A histidine on a loop of our target, a NUDIX domain-containing protein from Gammaproteobacteria, sat between a tryptophan and a proline, where three side chains of the starting binder met it. That binder was a 78-residue minibinder that touched the target with two helices.

Here is the target: MNKACPLVIRKNNEQYEFLAFEHPLAGNQIVKGTIESGESLEAACERELFEESGLVGKVVSDLGCWDAKFEGQVWGFCEIELDSTPAERWEHSCLDDNGHTFRFYWQALDSQLDENWHPLFKGAIEYVKSAITNTGTRLVNSRVL

And here is the starting design: MSEKERELREIYRRLVEIYELLWGLFRYLRDNFEDASPEIITLVRKQAFKVFEAIEIVEDLIREERRKEREEEEEEEQ

Computed backbone of the complex, before any changes:
């Protein structure tokens, strides 16, 4: 496992949504980054979320890993509980990604992902949907008080 | 920065330029010619996605070179 994918999932008007962004060069994506030497999946997820989105949160669930069948990449997924509620949309400049500005938004989990999504990310979201259904994992941000 | 990392960063910069052109062309065609040329739009998008994949590979190669440089610096400090 060499890539960390922090997932932020919320419930809005009886629909689950996940945090996505528009990359100026690559269309729509989720946060993903390389796990550093000696770094846990959980630590990498929290670090990459902060670096790429500016959000602070903690891992609350391990959603497993997925063989992307691309250049030896195996993506690990963790559900994140945020420290605070973010805006509906915001921009974040990632200096390590040549200063590109990522535009964050919420994508419906049950939506068909359109032509702005690279097949790698479409596959990743299909894995996540399956992992949530098959494990019976309860989403923290969707809990009823 | 090593000479190899500098070469990889030049390759990265060139791939980004190519990707910006392809993605820009894809959006232009989609916005202006969707009904007339759906095959062209599909082909241009596929090429942009392949360049994105090449950028991913080069990013990983750059990270590996930086890791090697950190390890060499740590050994020299001992």
């Amino acid at each position: 496992m060499n890539k960390a994918c922090p997932l932020v999932i919320r419930k809005n008007n009886e629909q689950y949504e996940f945090l996505a962004f528009e990359h100026p060069l690559a269309g729509n994506q989720i946060v993903k980054g390389t796990i550093e030497s000696g770094e846990s999946l959980e630590a990498a997820c929290e670090r990459e979320l902060f670096e790429e989105s500016g959000l602070v949160g903690k891992v609350v669930s391990d959603l497993g890993c997925w063989d992307a069948k691309f250049e030896g990449q195996v993506w690990g997924f963790c559900e994140i509980e945020l420290d605070s509620t973010p805006a509906e949309r915001w921009e974040h400049s990632c200096l390590d990604d040549n200063g590109h500005t990522f535009r964050f938004y919420w994508q419906a989990l049950d939506s068909q992902l359109d032509e702005n999504w690279h097949p790698l990310f479409k596959g990743a979201i299909e894995y996540v949907k399956s992992a949530i259904t098959n494990t019976g994992t309860r989403l923290v941000n969707s809990r009823v008080l | 920065m090593s000479e190899k990392e500098r070469e990889l960063r030049e390759i990265y910069r060139r791939l980004v330029e190519i990707y910006e052109l392809l993605w820009g062309l894809f959006r232009y065609l989609r916005d202006n010619f969707e009904d007339a040329s759906p095959e062209i739009i599909t082909l241009v998008r596929k090429q942009a996605f392949k360049v994105f994949e090449a950028i991913e590979i080069v990013e990983d190669l750059i990270r590996e070179e930086r890791r090697k440089e950190r390890e060499e610096e740590e050994e020299e400090e001992q």

Every structure and binding outcome here was computed, and nothing was measured.

The histidine was the target's H118, and its partners were F49, F52 and E53 on the binder's second helix. That helix continued past the target's F70 and two lysines, K32 and K3. The first helix lay along the target's L25 and A26 and reached its E115 and N116. Each trial mutated the best design so far, which I'll call the baseline.

## Trial 1: R45Y

The likely effect of R45Y was much weaker predicted binding. On the second helix, R45 had rested against the target's E115 and formed a salt bridge with it. With tyrosine there, the binder could not be placed reliably. A stiff, neutral ring was presumably a poor substitute for a flexible, positive side chain beside that acid, and R45 stayed.

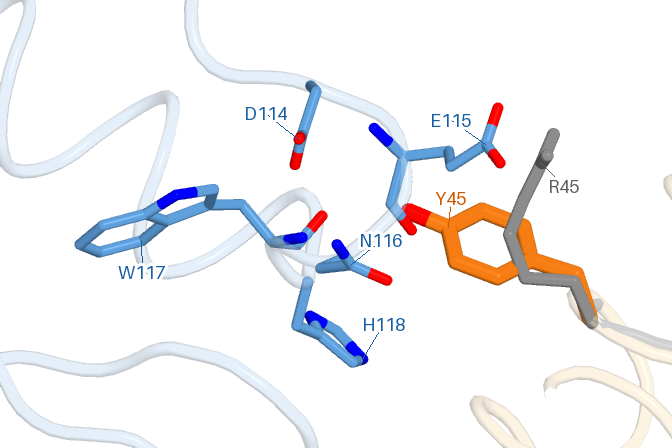
R45Y, laid onto the earlier design's pose, with the old side chain in gray, the new one in orange and target residues D114 to H118 in blue. Only one of the repeated predictions is pictured each time, with dashes for its possible hydrogen bonds; some don't hold up in repeat predictions, and the text doesn't count them.

## Trial 2: R30K/F52W

When R30K/F52W went in, what we saw was tighter predicted binding. On the first helix, K30 kept the salt bridge to the target's E115 but gave up arginine's hydrogen bond to N116, which now bonded to the binder's R27. On the second, W52 retained the target's H118 and F121 while trading A26 for L120. The larger ring may have covered this hydrophobic patch better, though neither mutation was tested alone. Both entered the baseline.

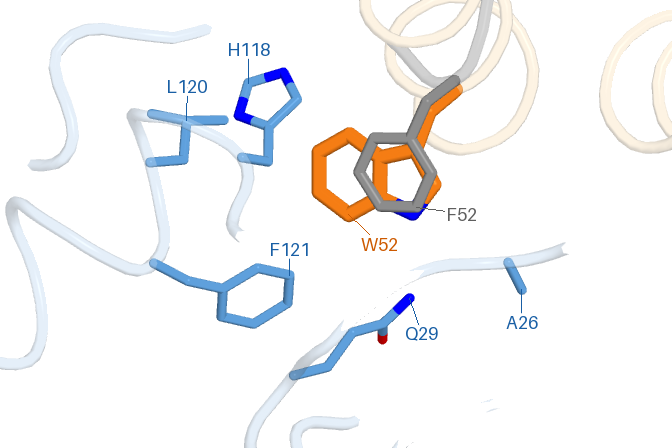
F52W beside the target's A26, H118, L120 and F121.

## Trial 3: E53T

With E53T in place, the binder was predicted to bind far worse. E53 had leaned on the target's F70 and H118 and made a hydrogen bond to the histidine. The variant gave no trustworthy pose and was dropped. Threonine was probably too short for that reach, and its branched side chain also suits helices less well.

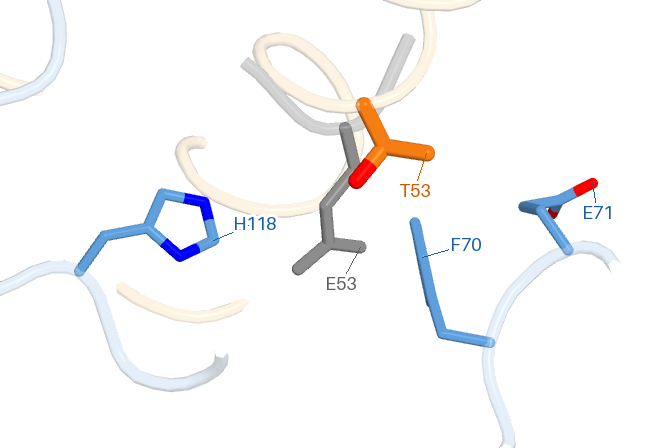
E53T with the target's F70, E71 and H118.

## Trial 4: F49Q/D60E

The modelled interface after F49Q/D60E was far less stable. The binder's F49 had spread across the target's W117, H118 and P119, whereas glutamine touched only H118. Further along the helix, E60 preserved the salt bridge to the target's K3 and added a hydrogen bond to T34. That made the missing ring the likelier culprit, though the mutations came together. Neither was kept.

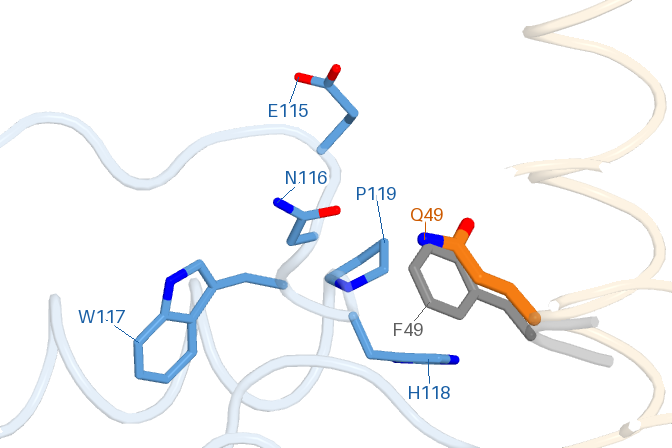
F49Q against the target's E115 to P119.

## Trial 5: F26Y

As a result of F26Y, predicted affinity increased. On the first helix, F26 had simply rested against the target's E115, while tyrosine made a hydrogen bond to neighbouring N116. The added hydroxyl plausibly suited this polar stretch of loop better than a bare ring. Y26 joined the baseline.

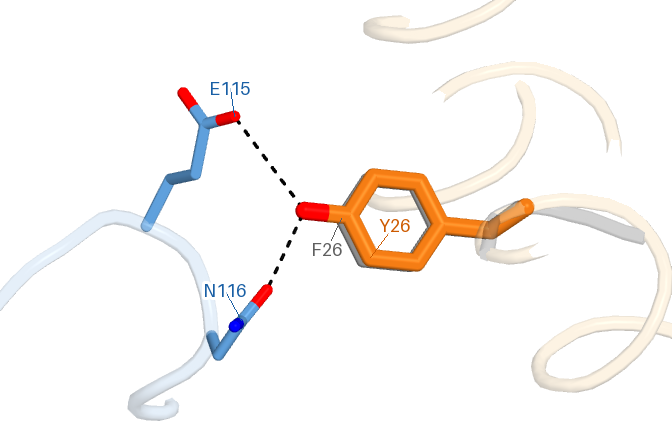
F26Y next to the target's E115 and N116.

## Trial 6: F49E

Taken alone, F49E was expected to bind much less tightly than the baseline. Glutamate still touched the target's H118 and P119, with a backbone hydrogen bond to H118, but lost W117. It also put a negative charge near the target's E115, whose salbridge partner, the binder's K30, let go. Repulsion and lost aromatic packing probably both contributed, and F49 stayed.

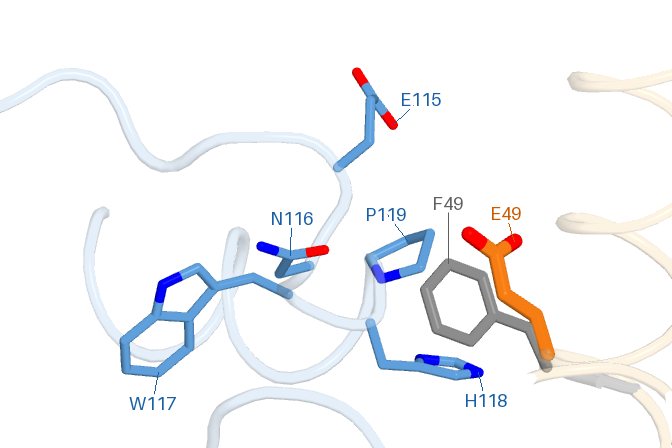
F49E with the target's E115, W117, H118 and P119.

## Trial 7: F49T/E56A

The predicted effect of F49T/E56A was that binding got much weaker. The pair removed the ring at binder position 49 along with E56, which had paired with the target's K32, touched F70 and hydrogen-bonded to Q73. Two small side chains were unlikely to replace all that, but no dependable pose emerged and the blame could not be divided. The baseline stood.

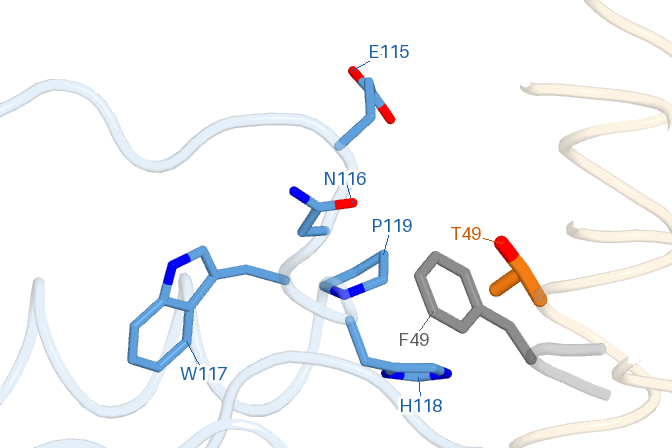
F49T beside the target's E115 to P119.

## Trial 8: E20R

With E20R introduced, what we saw was roughly steady predicted binding. On the first helix, E20 had lain against the target's L25 and hydrogen-bonded to H100. Arginine kept only the L25 contact, which suggested that neither that bond nor the sign of the charge mattered much. The baseline kept E20.

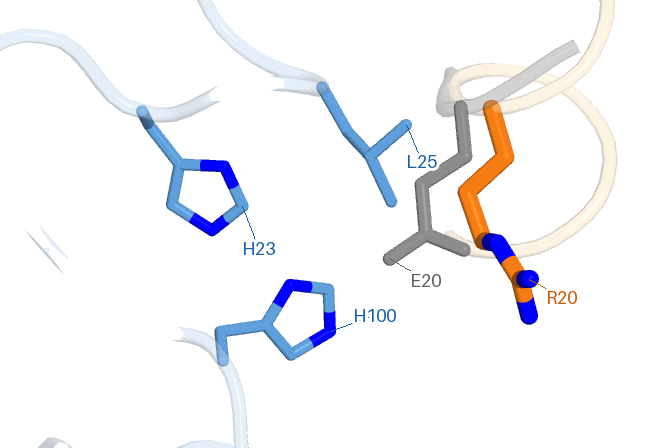
E20R near the target's H23, L25 and H100.

## Trial 9: Y26F/W52I

Carrying Y26F/W52I, the binder was computed to bind far worse. It lost the hydroxyl that had reached the target's N116 and the ring that had covered H118, L120 and F121, and it found no convincing placement. F26 had been only moderately worse before trial 5, so W52I probably did much of the damage, isoleucine lacking a broad, flat face. Both mutations were discarded.

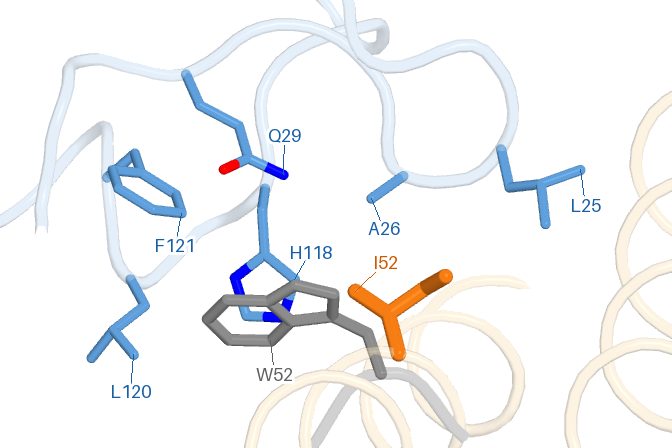
W52I among the target's A26, H118, L120 and F121.

## Trial 10: W23S/W52Y

After W23S/W52Y, the interface was predicted to be much less stable. The binder's W23 had covered the target's L25, A26, G27 and N116 and hydrogen-bonded to the A26 backbone. Serine could hardly fill that space, and tyrosine also shrank the ring at binder position 52. With the resulting pose uncertain, either mutation could have been responsible, and neither went forward.

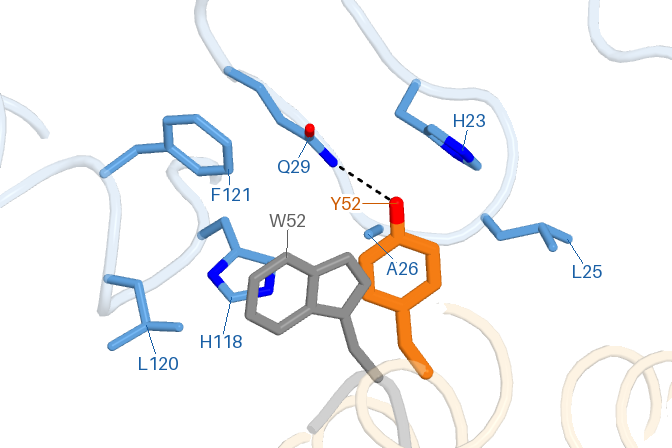
W52Y with the target's L25, A26, H118, L120 and F121.

## Trial 11: E56K

As a result of E56K, computed affinity fell sharply. The salt bridge to the target's K32 and the hydrogen bond to Q73 disappeared, and lysine only grazed F70. The first helix's contacts shifted too: Y19 gained the target's L25, while E20 lost H100 and W23 lost N116. A positive charge probably sat poorly where the target offered a lysine of its own. E56 remained.

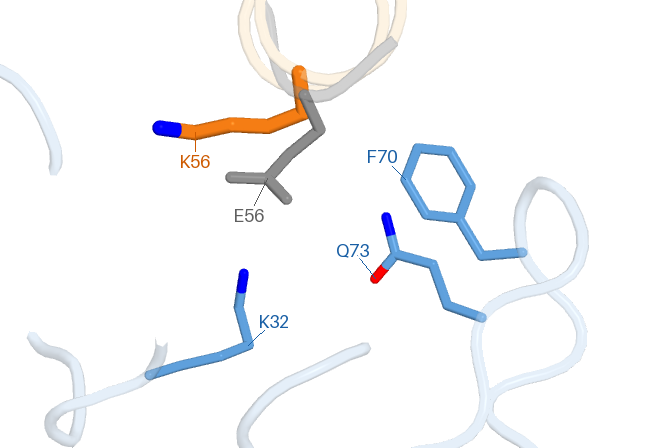
E56K beside the target's K32, F70 and Q73.

## Trial 12: Y26L/I57H

The Y26L/I57H variant was expected to bind far less tightly than the baseline. Leucine lost the bond to the target's N116 and found no lasting partner. On the second helix, I57 had nestled against the target's F70 and E71; histidine hydrogen-bonded to E71 but left F70. The target's E115 gained a backbone bond from the binder's R45 and lost its salt bridge to K30. The new bonds apparently did not cover the losses, and the pair was dropped.

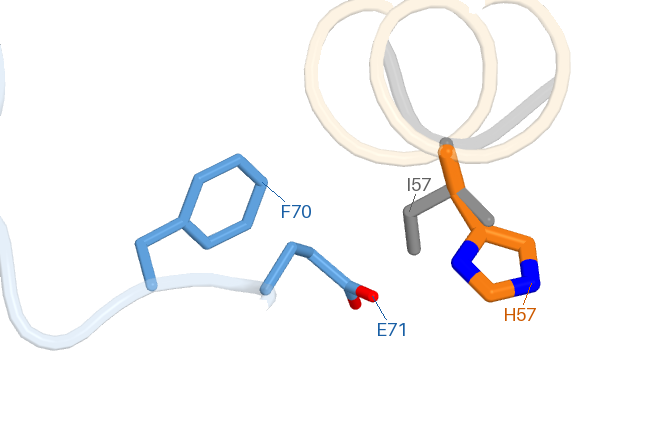
I57H against the target's F70 and E71.

## Trial 13: Y19L

The likely effect of Y19L was much stronger predicted binding. On the first helix, tyrosine had touched the target's A26 and hydrogen-bonded to the G27 backbone, whereas leucine settled against L25. Elsewhere, the binder's W52 gained the target's A26, and R45 bonded to the E115 backbone. Contacts from the binder's E20, W23 and E56 to the target's H100, N116 and F70, respectively, were lost.

Perhaps a smaller hydrophobic side chain let the helices seat better, although the contacts alone did not explain so large a gain. L19 entered the baseline.

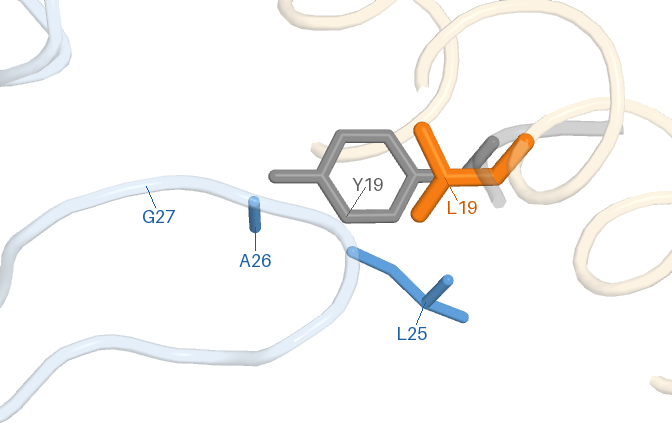
Y19L alongside the target's L25, A26 and G27.

## Trial 14: I57W

When I57W went in, we saw far looser predicted binding. Like histidine before it, tryptophan kept the target's E71 and lost F70. Despite some new contacts elsewhere, the binder's W23 stopped packing against the target's A26 and G27, and Y26 lost its bond to N116. The bulky ring may have nudged the whole binder out of position, and I57 stayed.

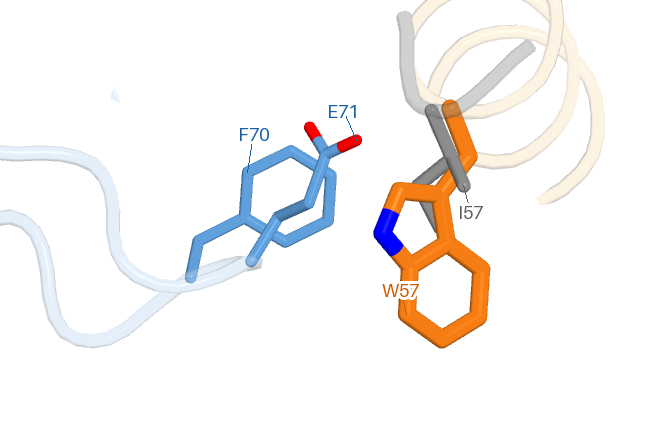
I57W next to the target's F70 and E71.

## Trial 15: K30V/F49Y

With K30V/F49Y in place, the binder was predicted to bind much worse. Valine gave up the salt bridge to the target's E115. Tyrosine bonded to that residue's backbone and kept H118 and P119, but lost W117. The binder's W23 and Y26 suffered the same losses as in trial 14. Either the missing charge or the extra hydroxyl could have been at fault, and neither mutation was retained.

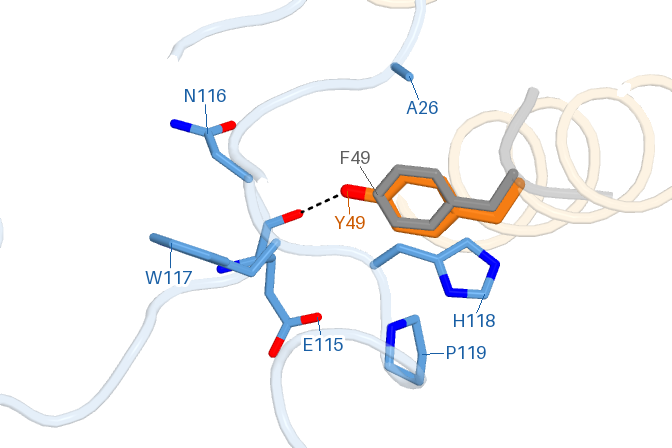
F49Y with the target's A26 and E115 to P119.

## Trial 16: R67E

The modelled interface after R67E was about as stable as before. Neither side chain at this position, far along the second helix, made lasting contact with the target, which probably explained why reversing the charge mattered so little. The baseline kept R67.

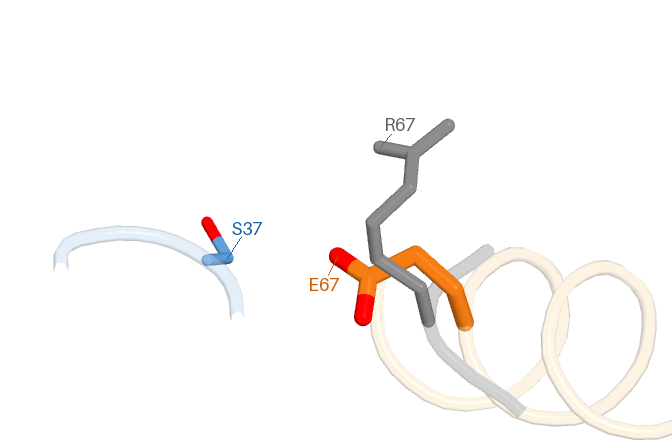
R67E with the target's S37.

## Trial 17: E20R

With E20R, now on the baseline containing L19, predicted affinity held about level. Both side chains rested against the target's L25, presumably through their carbon stems, and the binder's E56 regained the target's F70 without evident benefit. E20 stayed.

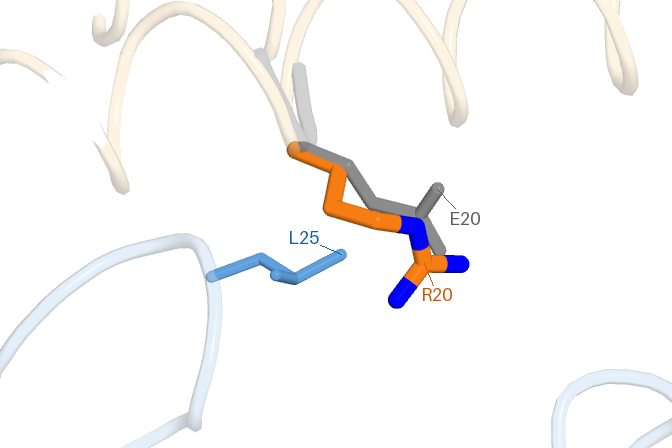
E20R beside the target's L25.

## What the predictions favored

The best design was the one from trial 13, carrying Y19L/F26Y/R30K/F52W. It was predicted to bind far better than the start, with a confidently modelled interface.

Here is its sequence: MSEKERELREIYRRLVEILELLWGLYRYLKDNFEDASPEIITLVRKQAFKVWEAIEIVEDLIREERRKEREEEEEEEQ

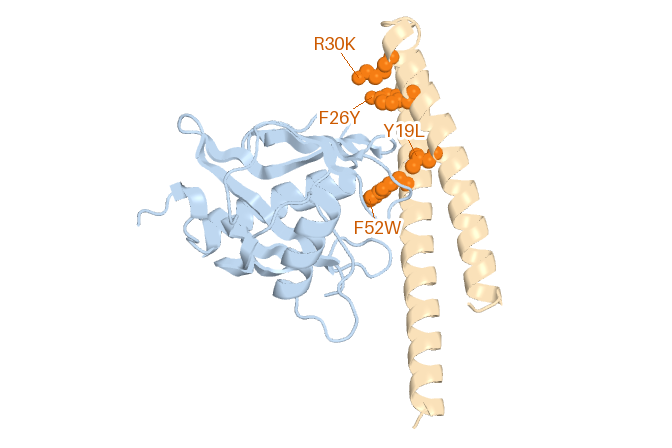
The whole final complex, with the target in pale blue, the binder in pale orange and the side chains that differ from the start as orange spheres.

So what did this target want? At the centre, the predictions favored aromatic rings around the target's H118: phenylalanine at binder position 49, reaching W117 and P119, and tryptophan at 52, reaching L120 and F121. To either side, they favored compact hydrophobic residues, with leucine at 19 against the target's L25 and isoleucine at 57 against its F70. The binder's W23 covered the target's L25 to G27, though it was never mutated alone.

Around that core, the favored designs matched polar partners. The binder's Y26 bonded to the target's N116, its positive K30 and R45 met E115, and its glutamates at 53 and 56 met H118 and K32. Binder positions 20 and 67 tolerated charge reversal.

The predictions argued against losing the rings at binder positions 49 and 52, putting rings at 45 or 57, shortening 53, or placing like charges beside the target's E115 or K32. Nor did they reliably reward an extra hydrogen bond: at binder positions 49 and 57, variants that gained one while giving up packing on the target's W117 or F70 were all predicted to bind far worse.